The target was a type II bacterial toxin-antitoxin system ParE-like toxin domain-containing protein from the Patescibacteria group.

Target sequence: MSEPENASYQIVTIPVSRQALKKLPLRIRKHLISAMEILKTDPYQTEELQPPWSGFRSLHSKYQNTQYRIVYEVDKTNSRVIIRYAATRENFYRDLRHLHLKPLVKNETSG

Starting antibody Fv, numbered sequentially along each chain: VH: QVQLQQSGPELVRPGASVKMSCKASGYNFEHYKIHWVKQRPGQALEWIGMIYPQHDIDTLNQKFRGKATLNVDKSSNTAYMQLSSLTSEDSAVYYCARGGHFIDYWGQGTTLTVSS VL: DIQMTQSPASLSASVGETVTITCRASENIGNRLTWYQQKQGKSPQLLVYNANNLAEGVPSRFSGSGSGTQFSLKINSLQPEDFGGYFCQHSRKFPWTFGGGTKLEVK

Here is the predicted structure of the unmutated complex.
């Protein structure tokens, strides 16, 4: 059966995003990891970031009135969601600029 | 029976804020996304944003950033939308709606009139 | 953002006629196209999801078709209760956008 509804994405992290998550208090980390589960089936129903971060998407989740953002890429070819960073809303864009984020995924091939 | 009961009509002055409610019943509130949609006569409907109660996940249409704020109260199965800095362009019917990849149930709508 | 162009904006027809309403997406949305009916003064109601699946309780005289960028809603043998508004919506990605609507009126 060729139904795309059964497609599921594997969530993966990289060293930078693992470290960012580990710096969060345990309850917040667990909350964000649980929130990321939505990306296994709905990775395109989130905010797409504006230039200079074209190709990146952001999941927004609140915990006790603090807004958190998780930036990721979708590797459609390999069915993966690559978590690139996590931070509070206040620090998010400054941290992204400091990281000099470049896409790991060469998607959006001519179509 | 799935129902989304929205708060009553609002008549407000320019510059004010308003908070609308959408009380859900007949299903497990935490497991379904709530969308908000603006309808003005003569214009296409506009998607305002989505909130997913389970993990307090939300996404706003960029057009409504700074205008709309979405929240939920899980204990009362109620979604809220606040609109700020109101102008006549905000006069519309606002719907809350349940759905994943498509909307399957709509609230009855809340009419907002912004009048000087 | 993906733009949805719906036509016609207004359509007059008689009971028993067959009508077709179309939507065009500005980029490929696969089958992520939904049709809603909205009668005057009422909330929208789901008609067709994923381009061609009838919602529960929708009469078989309604059918949806299309994929990619071109989509149609066909209503065979119009009934009095079919007059009102119709609009499409894509759900390929956020933000979701809607077609401009079609007002179906009795001739």
């Amino acid at each position: 059966m060729s139904e795309p509804e059964n497609a599921s994405y594997q969530i993966v992290t990289i060293p930078v995003s693992r470290q960012a998550l580990k710096k969060l208090p345990l309850r917040i980390r667990k909350h964000l990891i649980s929130a990321m589960e939505i990306l296994k089936t709905d990775p395109y129903q989130t905010e797409e970031l504006q230039p200079p971060w074209s190709g990146f998407r952001s999941l927004h989740s609140k915990y006790q009135n603090t807004q958190y953002r998780i930036v990721y890429e979708v590797d459609k070819t390999n069915s993966r969601v690559i978590i690139r960073y996590a931070a509070t809303r206040e620090n998010f864009y400054r941290d992204l600029r400091h990281l000099h984020l470049k896409p790991l995924v060469k998607n959006e091939t001519s179509g | 029976q799935v129902q989304l009961q929205q708060s009553g009509p609002e008549l407000v002055r320019p510059g004010a804020s308003v908070k609308m409610s959408c009380k859900a019943s007949g299903y497990n509130f935490e497991h379904y996304k709530i969308h908000w949609v603006k309808q003005r006569p003569g214009q296409a409907l506009e998607w305002i944003g989505m909130i997913y109660p389970q993990h307090d996940i939300d996404t706003l249409n960029q057009k409504f950033r700074g205008k709309a704020t979405l929240n939920v109260d899980k204990s009362s199965n109620t979604a809220y939308m606040q609109l700020s800095s109101l102008t006549s362009e905000d006069s519309a019917v606002y719907y809350c709606a349940r759905g994943g990849h498509f909307i399957d149930y709509w609230g009855q709508g809340t009419t907002l009139t912004v009048s000087s | 953002d993906i733009q949805m162009t719906q036509s016609p904006a207004s359509l007059s027809a008689s009971v028993g006629e067959t009508v077709t309403i179309t939507c065009r997406a500005s980029e490929n949305i696969g089958n992520r196209l939904t049709w809603y009916q909205q009668k005057q003064g009422k909330s929208p109601q789901l008609l067709v999801y994923n381009a061609n699946n009838l919602a529960e309780g929708v009469p078989s005289r309604f059918s949806g078709s299309g994929s990619g960028t071109q989509f149609s809603l066909k209503i065979n043998s119009l009934q009095p209760e079919d007059f009102g508004g119709y609009f499409c919506q894509h759900s390929r990605k956020f933000p979701w956008t809607f077609g401009g609507g079609t007002k179906l009126e009795v001739k």

All structures and binding outcomes described here were predicted by computer, and none was measured.

## Mutant 1: heavy-chain I57F

Heavy-chain I57F came out far behind the starting design in the prediction. The isoleucine, in CDR-H2, had nestled against a hydrophobic patch formed by target A35, I38 and L59. With phenylalanine the antibody could not be placed reliably, perhaps because the ring was too bulky for this site.

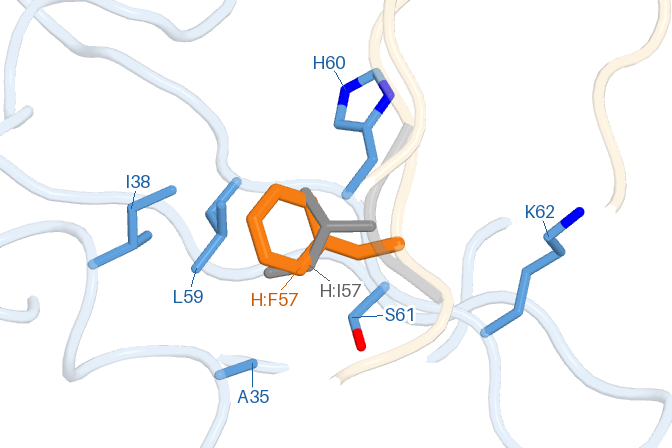
Heavy-chain I57F near target A35, I38 and L59, with the old side chain in gray, the new one in orange and target residues in blue. These views use one predicted model apiece and draw its polar contacts as dashes; some don't hold up in repeat predictions, and the text doesn't count them.

## Mutant 2: heavy-chain I57N

Heavy-chain I57N was predicted to destabilize the complex severely. Asparagine traded the hydrophobic packing for a hydrogen bond to the backbone of target H60, while heavy-chain D56 and D58 lost their backbone pairing with target K62 and H60. A polar side chain apparently suited the patch poorly and unsettled the loop around it. The starting design remained the parent.

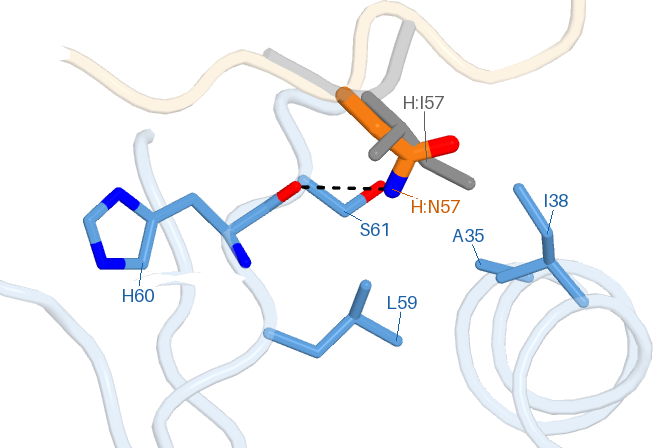
Heavy-chain I57N beside target A35, I38, L59 and H60.

## Mutant 3: heavy-chain H101R, light-chain K93R/F94Q

Heavy-chain H101R with light-chain K93R/F94Q came out ahead in the prediction and became the parent. In CDR-H3, R101 rested against target E5, giving up the histidine's hydrogen bonds to target D42 and Q45. In CDR-L3, R93 still lay against target Y44, while Q94 kept the packing with target Q45 and T46 and added a backbone-to-backbone hydrogen bond with Y44.

Light-chain W96 and the backbone of light-chain R92 also gained hydrogen bonds to target Q45. Target D42 switched its salt bridge from heavy-chain K33 to light-chain R32, and heavy-chain T59 lost its packing. The light chain's richer polar network may explain the gain, but no single substitution could be credited.

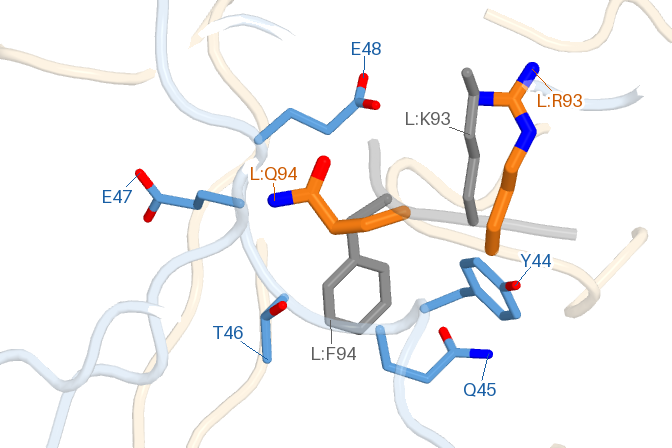
Light-chain K93R/F94Q alongside target Y44, Q45 and T46.

## Mutant 4: heavy-chain R101K/F102P, light-chain S91K

Combining heavy-chain R101K/F102P with light-chain S91K left predicted binding about the same, so the parent was kept. Heavy-chain K101 only grazed target N6, where arginine had leaned on target E5, and neither residue at heavy-chain 102 made a lasting contact. Light-chain positions 91 and 92 lost their backbone hydrogen bonds to target Q45. A new hydrogen bond from light-chain N50 to target E5 may have partly compensated.

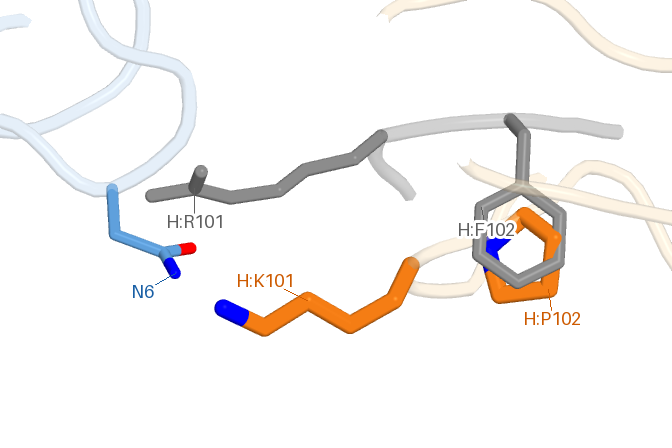
Heavy-chain R101K/F102P near target N6, with the parent laid onto the mutant's pose.

## Mutant 5: light-chain W96E

Light-chain W96E was predicted to destabilize the complex and was dropped. The CDR-L3 tryptophan had both packed against target Q45 and hydrogen-bonded to it, whereas glutamate hardly reached it. The backbone bond from light-chain R92 to Q45 also disappeared. New contacts from heavy-chain H55 and T59 apparently could not replace a ring that offered both a broad surface and a hydrogen-bond donor.

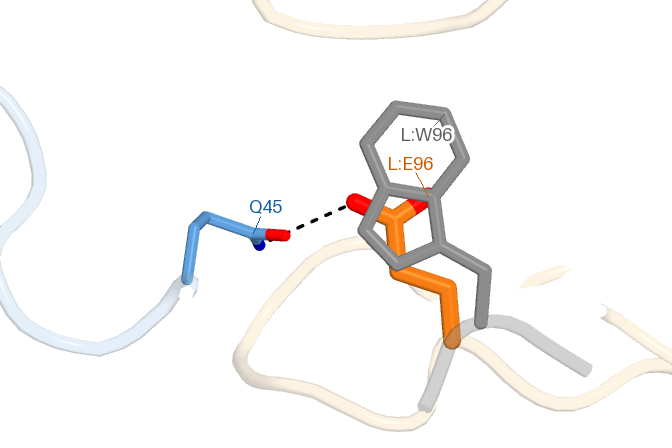
Light-chain W96E next to target Q45.

## Mutant 6: heavy-chain D56E

Heavy-chain D56E came out level with the parent in the prediction and was not adopted. Glutamate preserved this CDR-H2 position's packing and backbone pairing with target K62 and added a salt bridge to it. That brought no evident benefit, possibly because holding two flexible side chains together costs about as much as their attraction returns.

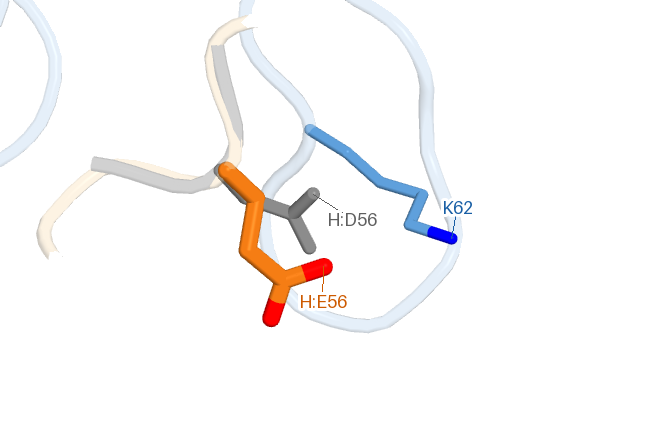
Heavy-chain D56E beside target K62.

## Mutant 7: heavy-chain K33M/I57V, light-chain Y49F

The prediction put heavy-chain K33M/I57V with light-chain Y49F far behind the parent. Heavy-chain V57 still met target I38 and L59 but touched S61 in place of A35. The other two substitutions removed only glancing contacts, from heavy-chain K33 in CDR-H1 to target D42 and from light-chain framework Y49 to target M1. Poorer filling of the hydrophobic patch would fit the earlier sensitivity of position 57, although valine was not tested alone.

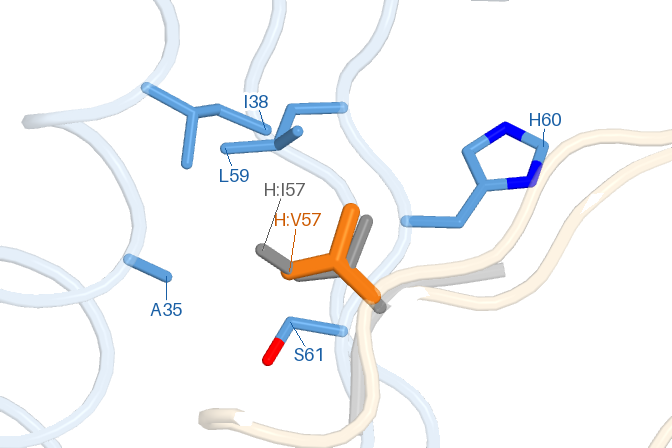
Heavy-chain I57V among target A35, I38, L59 and S61.

## Mutant 8: heavy-chain D58T

Heavy-chain D58T was predicted to stabilize the complex and was carried forward. Its own contact, a backbone pairing with target H60, did not change. Next door, heavy-chain T59 gained a hydrogen bond to the backbone of target Q45 and packing against target T46, which light-chain Q94 released. Heavy-chain F102 also reached target S2. Threonine favors an extended backbone, so it may have steadied CDR-H2 along the target's strand.

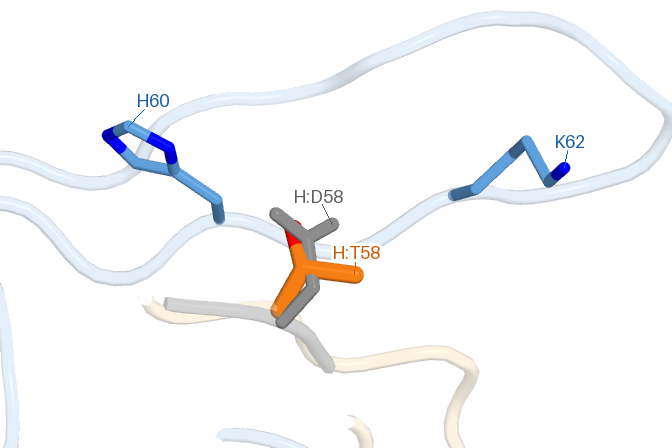
Heavy-chain D58T with target H60 and K62.

## Mutant 9: heavy-chain H55F

Heavy-chain H55F made no appreciable difference to predicted binding, and histidine stayed. Both rings lay against the target helix at H31, S34 and A35, and both residues made backbone-mediated hydrogen bonds with target H31 and S61. This CDR-H2 site seemed to accept a flat ring whether or not it was polar.

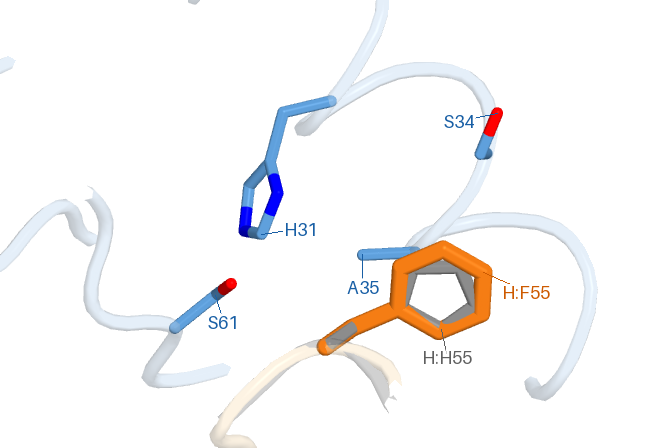
Heavy-chain H55F near target H31, S34, A35 and S61.

## Mutant 10: heavy-chain H55R/T58G/R101K

Heavy-chain H55R/T58G/R101K fell far behind in the prediction. In the parent, these positions had respectively contacted the target helix around S34, paired with the backbone of target H60 and touched target E5. The mutant yielded no trustworthy binding geometry to compare. Since R101K had appeared in a neutral combination, losing the ring at 55 or loosening the backbone at 58 seemed the likelier cause, though neither was isolated.

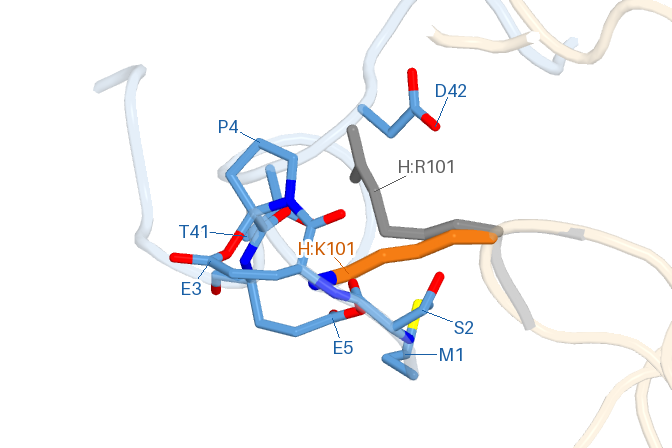
Heavy-chain R101K near target E3, E5 and D42, with the mutant laid onto the parent's pose.

## Mutant 11: heavy-chain T59K

Heavy-chain T59K was predicted to destabilize the complex greatly. Threonine had sat close against the target loop, hydrogen-bonding to the Q45 backbone and touching T46. With lysine, the antibody's placement became uncertain. A long, charged side chain probably could not fit where a short hydroxyl-bearing one had been.

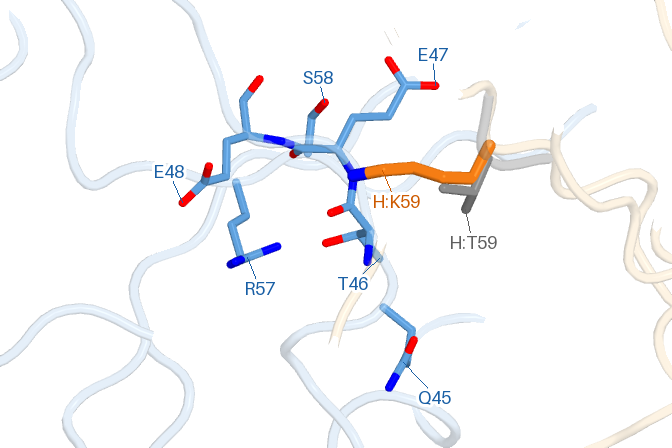
Heavy-chain T59K near target Q45, T46 and E47, with the mutant superimposed on the parent's pose.

## Mutant 12: heavy-chain T59P, light-chain R32Q/R92N

Heavy-chain T59P together with light-chain R32Q/R92N came out far behind in the prediction, with no dependable model of the complex. Proline lacked the hydroxyl of heavy-chain T59, which had bonded to the target Q45 backbone. In CDR-L1, glutamine could not reproduce the salt bridge from R32 to target D42. Light-chain R92 had made a backbone bond to target Q45 while sitting near the similarly charged target K76. Any relief of that repulsion was presumably outweighed, but the three effects could not be separated.

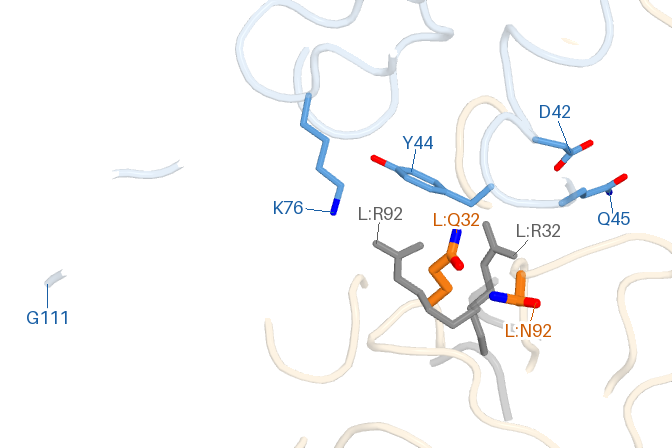
Light-chain R32Q/R92N with target D42, Q45 and K76.

## Mutant 13: heavy-chain D56G/T58S/F102A

For heavy-chain D56G/T58S/F102A, the prediction was a large destabilization. In the parent, D56 had held target K62 through backbone pairing, packing and, by this stage, a salt bridge. T58 had paired with target H60, and F102 had touched target S2. No convincing arrangement emerged for the mutant. Glycine and serine may have made CDR-H2 too flexible to follow the target's strand, although the missing CDR-H3 ring could also have mattered.

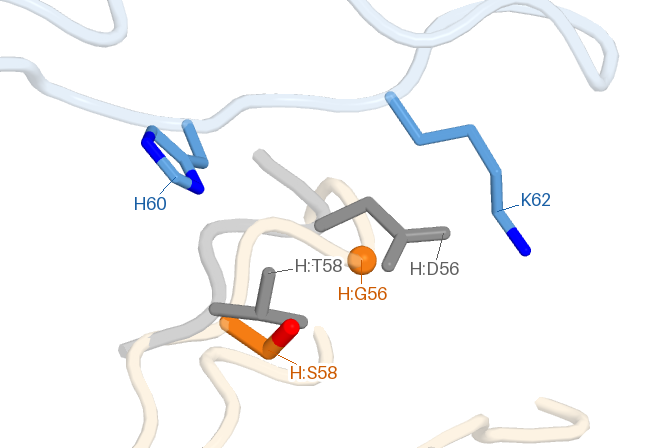
Heavy-chain D56G/T58S beside target H60 and K62, with the mutant laid onto the parent's pose.

## Mutant 14: light-chain Q94S

Light-chain Q94S moved ahead in the prediction and became the new parent. Serine retained the backbone pairing with target Y44 and the packing against target Q45, while heavy-chain R101 lost its packing against target E5. These contacts did not explain the gain. A small residue may simply have been easier to accommodate where the backbone did much of the work.

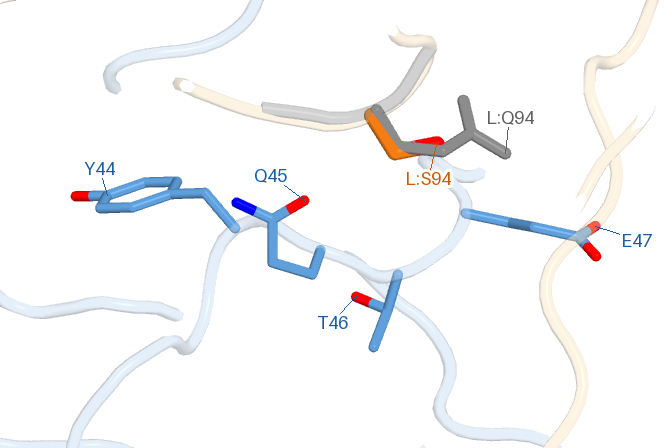
Light-chain Q94S alongside target Y44, Q45 and T46.

## Mutant 15: heavy-chain Y52D, light-chain N31G/R92K

Heavy-chain Y52D with light-chain N31G/R92K was predicted to destabilize the complex and was set aside. The CDR-H2 tyrosine had packed against target I38, which aspartate scarcely reached. Light-chain G31 lost a faint contact with target E3, while light-chain K92 kept the backbone bond to target Q45 and no longer crowded target K76. Salt bridges from heavy-chain D56 to target K62 and from light-chain R32 to target D42 both vanished. Those losses, along with a charge replacing a ring beside a hydrophobic residue, plausibly contributed together.

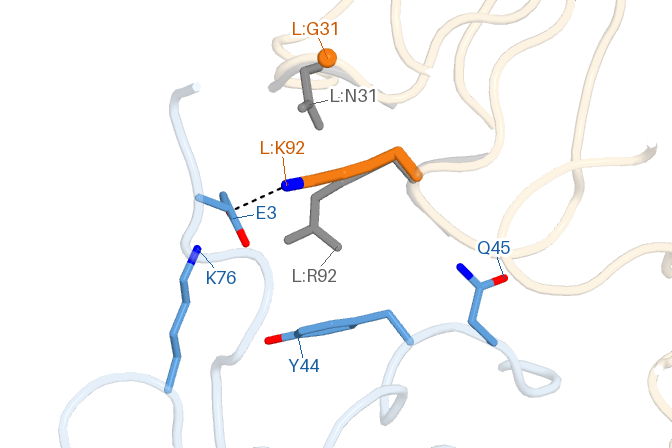
Light-chain N31G/R92K near target E3, Q45 and K76.

## Mutant 16: heavy-chain T59S

Heavy-chain T59S roughly matched the parent in the prediction, and threonine was retained. Serine kept the hydrogen bond to the target Q45 backbone but lost the packing against target T46. Elsewhere, heavy-chain R101 gained a salt bridge with target E5, and heavy-chain F102 touched target M1. Set against the lysine and proline mutants, this suggested that a small side chain with a hydroxyl mattered more than threonine's methyl group.

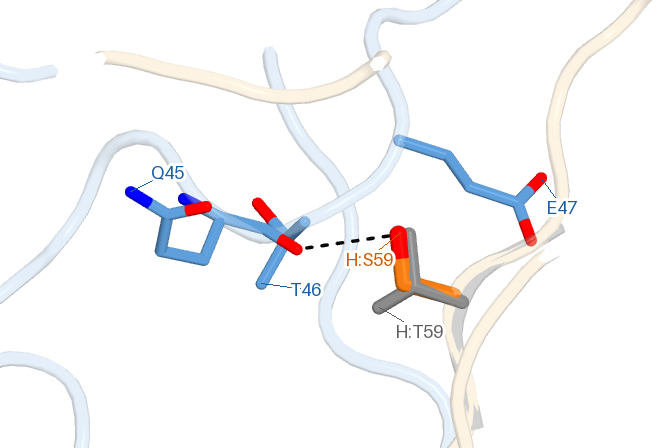
Heavy-chain T59S next to target Q45, T46 and E47.

## Mutant 17: heavy-chain R101H

Heavy-chain R101H, a return to the starting residue, was predicted neither to stabilize nor to destabilize the complex appreciably, so arginine stayed. Histidine exchanged a salt bridge with target E3 for packing against target E3 and P4 and a hydrogen bond to target D42. The even trade hinted that the gain in mutant 3 owed more to its light-chain substitutions, though the background had since changed.

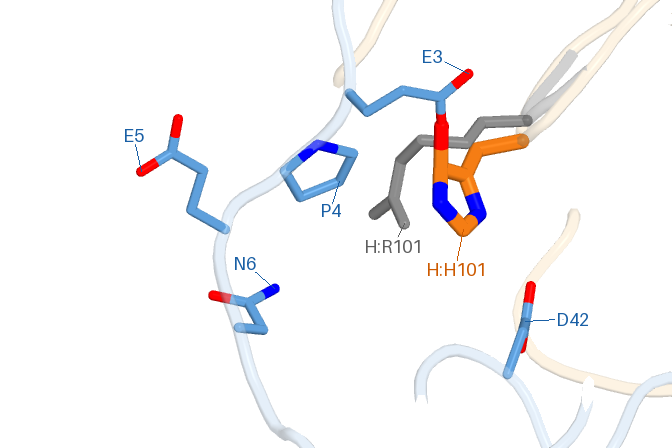
Heavy-chain R101H among target E3, P4 and D42.

## The resulting design and its lessons

The best design was mutant 14, carrying heavy-chain D58T/H101R and light-chain K93R/F94S. It came out far ahead of the starting design in the prediction, with a confidently modelled interface.

Final sequence: VH: QVQLQQSGPELVRPGASVKMSCKASGYNFEHYKIHWVKQRPGQALEWIGMIYPQHDITTLNQKFRGKATLNVDKSSNTAYMQLSSLTSEDSAVYYCARGGRFIDYWGQGTTLTVSS VL: DIQMTQSPASLSASVGETVTITCRASENIGNRLTWYQQKQGKSPQLLVYNANNLAEGVPSRFSGSGSGTQFSLKINSLQPEDFGGYFCQHSRRSPWTFGGGTKLEVK

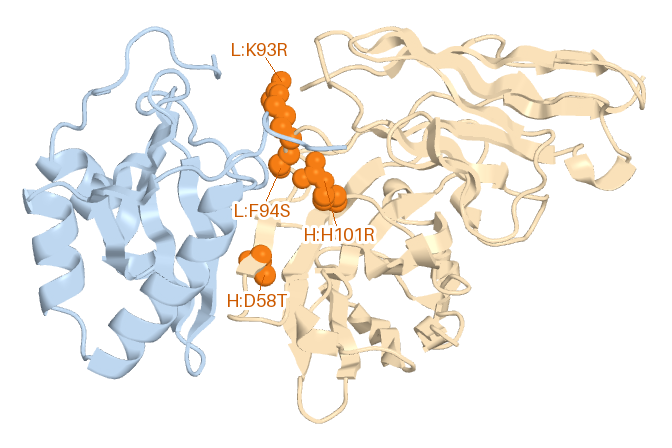
The whole final complex, with the target in pale blue, the antibody in pale orange and side chains that differ from the start as orange spheres.

The predictions favored a binder that gripped this target in two places. In the first, heavy-chain CDR-H2 paired its backbone with target H60 and K62 and covered the hydrophobic patch around target A35 and I38. That loop did best with isoleucine at 57 and threonine at 58. It accepted histidine or phenylalanine at 55, either acidic residue at 56, and threonine or serine at 59, and tyrosine at 52 appeared worth keeping.

In the second, the light chain held the target loop from D42 to Q45. Here the predictions favored light-chain tryptophan at 96, a small serine at 94, CDR-L3 backbone bonds to target Y44 and Q45, and probably arginine at 32 opposite target D42. Heavy-chain position 101, near the target's acidic N-terminal stretch, was more forgiving.

The clearest changes to avoid were an aromatic or polar residue at heavy-chain 57, a long charged one at heavy-chain 59 and an acid at light-chain 96. Glycine or proline in the paired stretch of CDR-H2 also looked unfavorable, though these appeared only in combinations. An added hydrogen bond or salt bridge did not by itself ensure better predicted binding.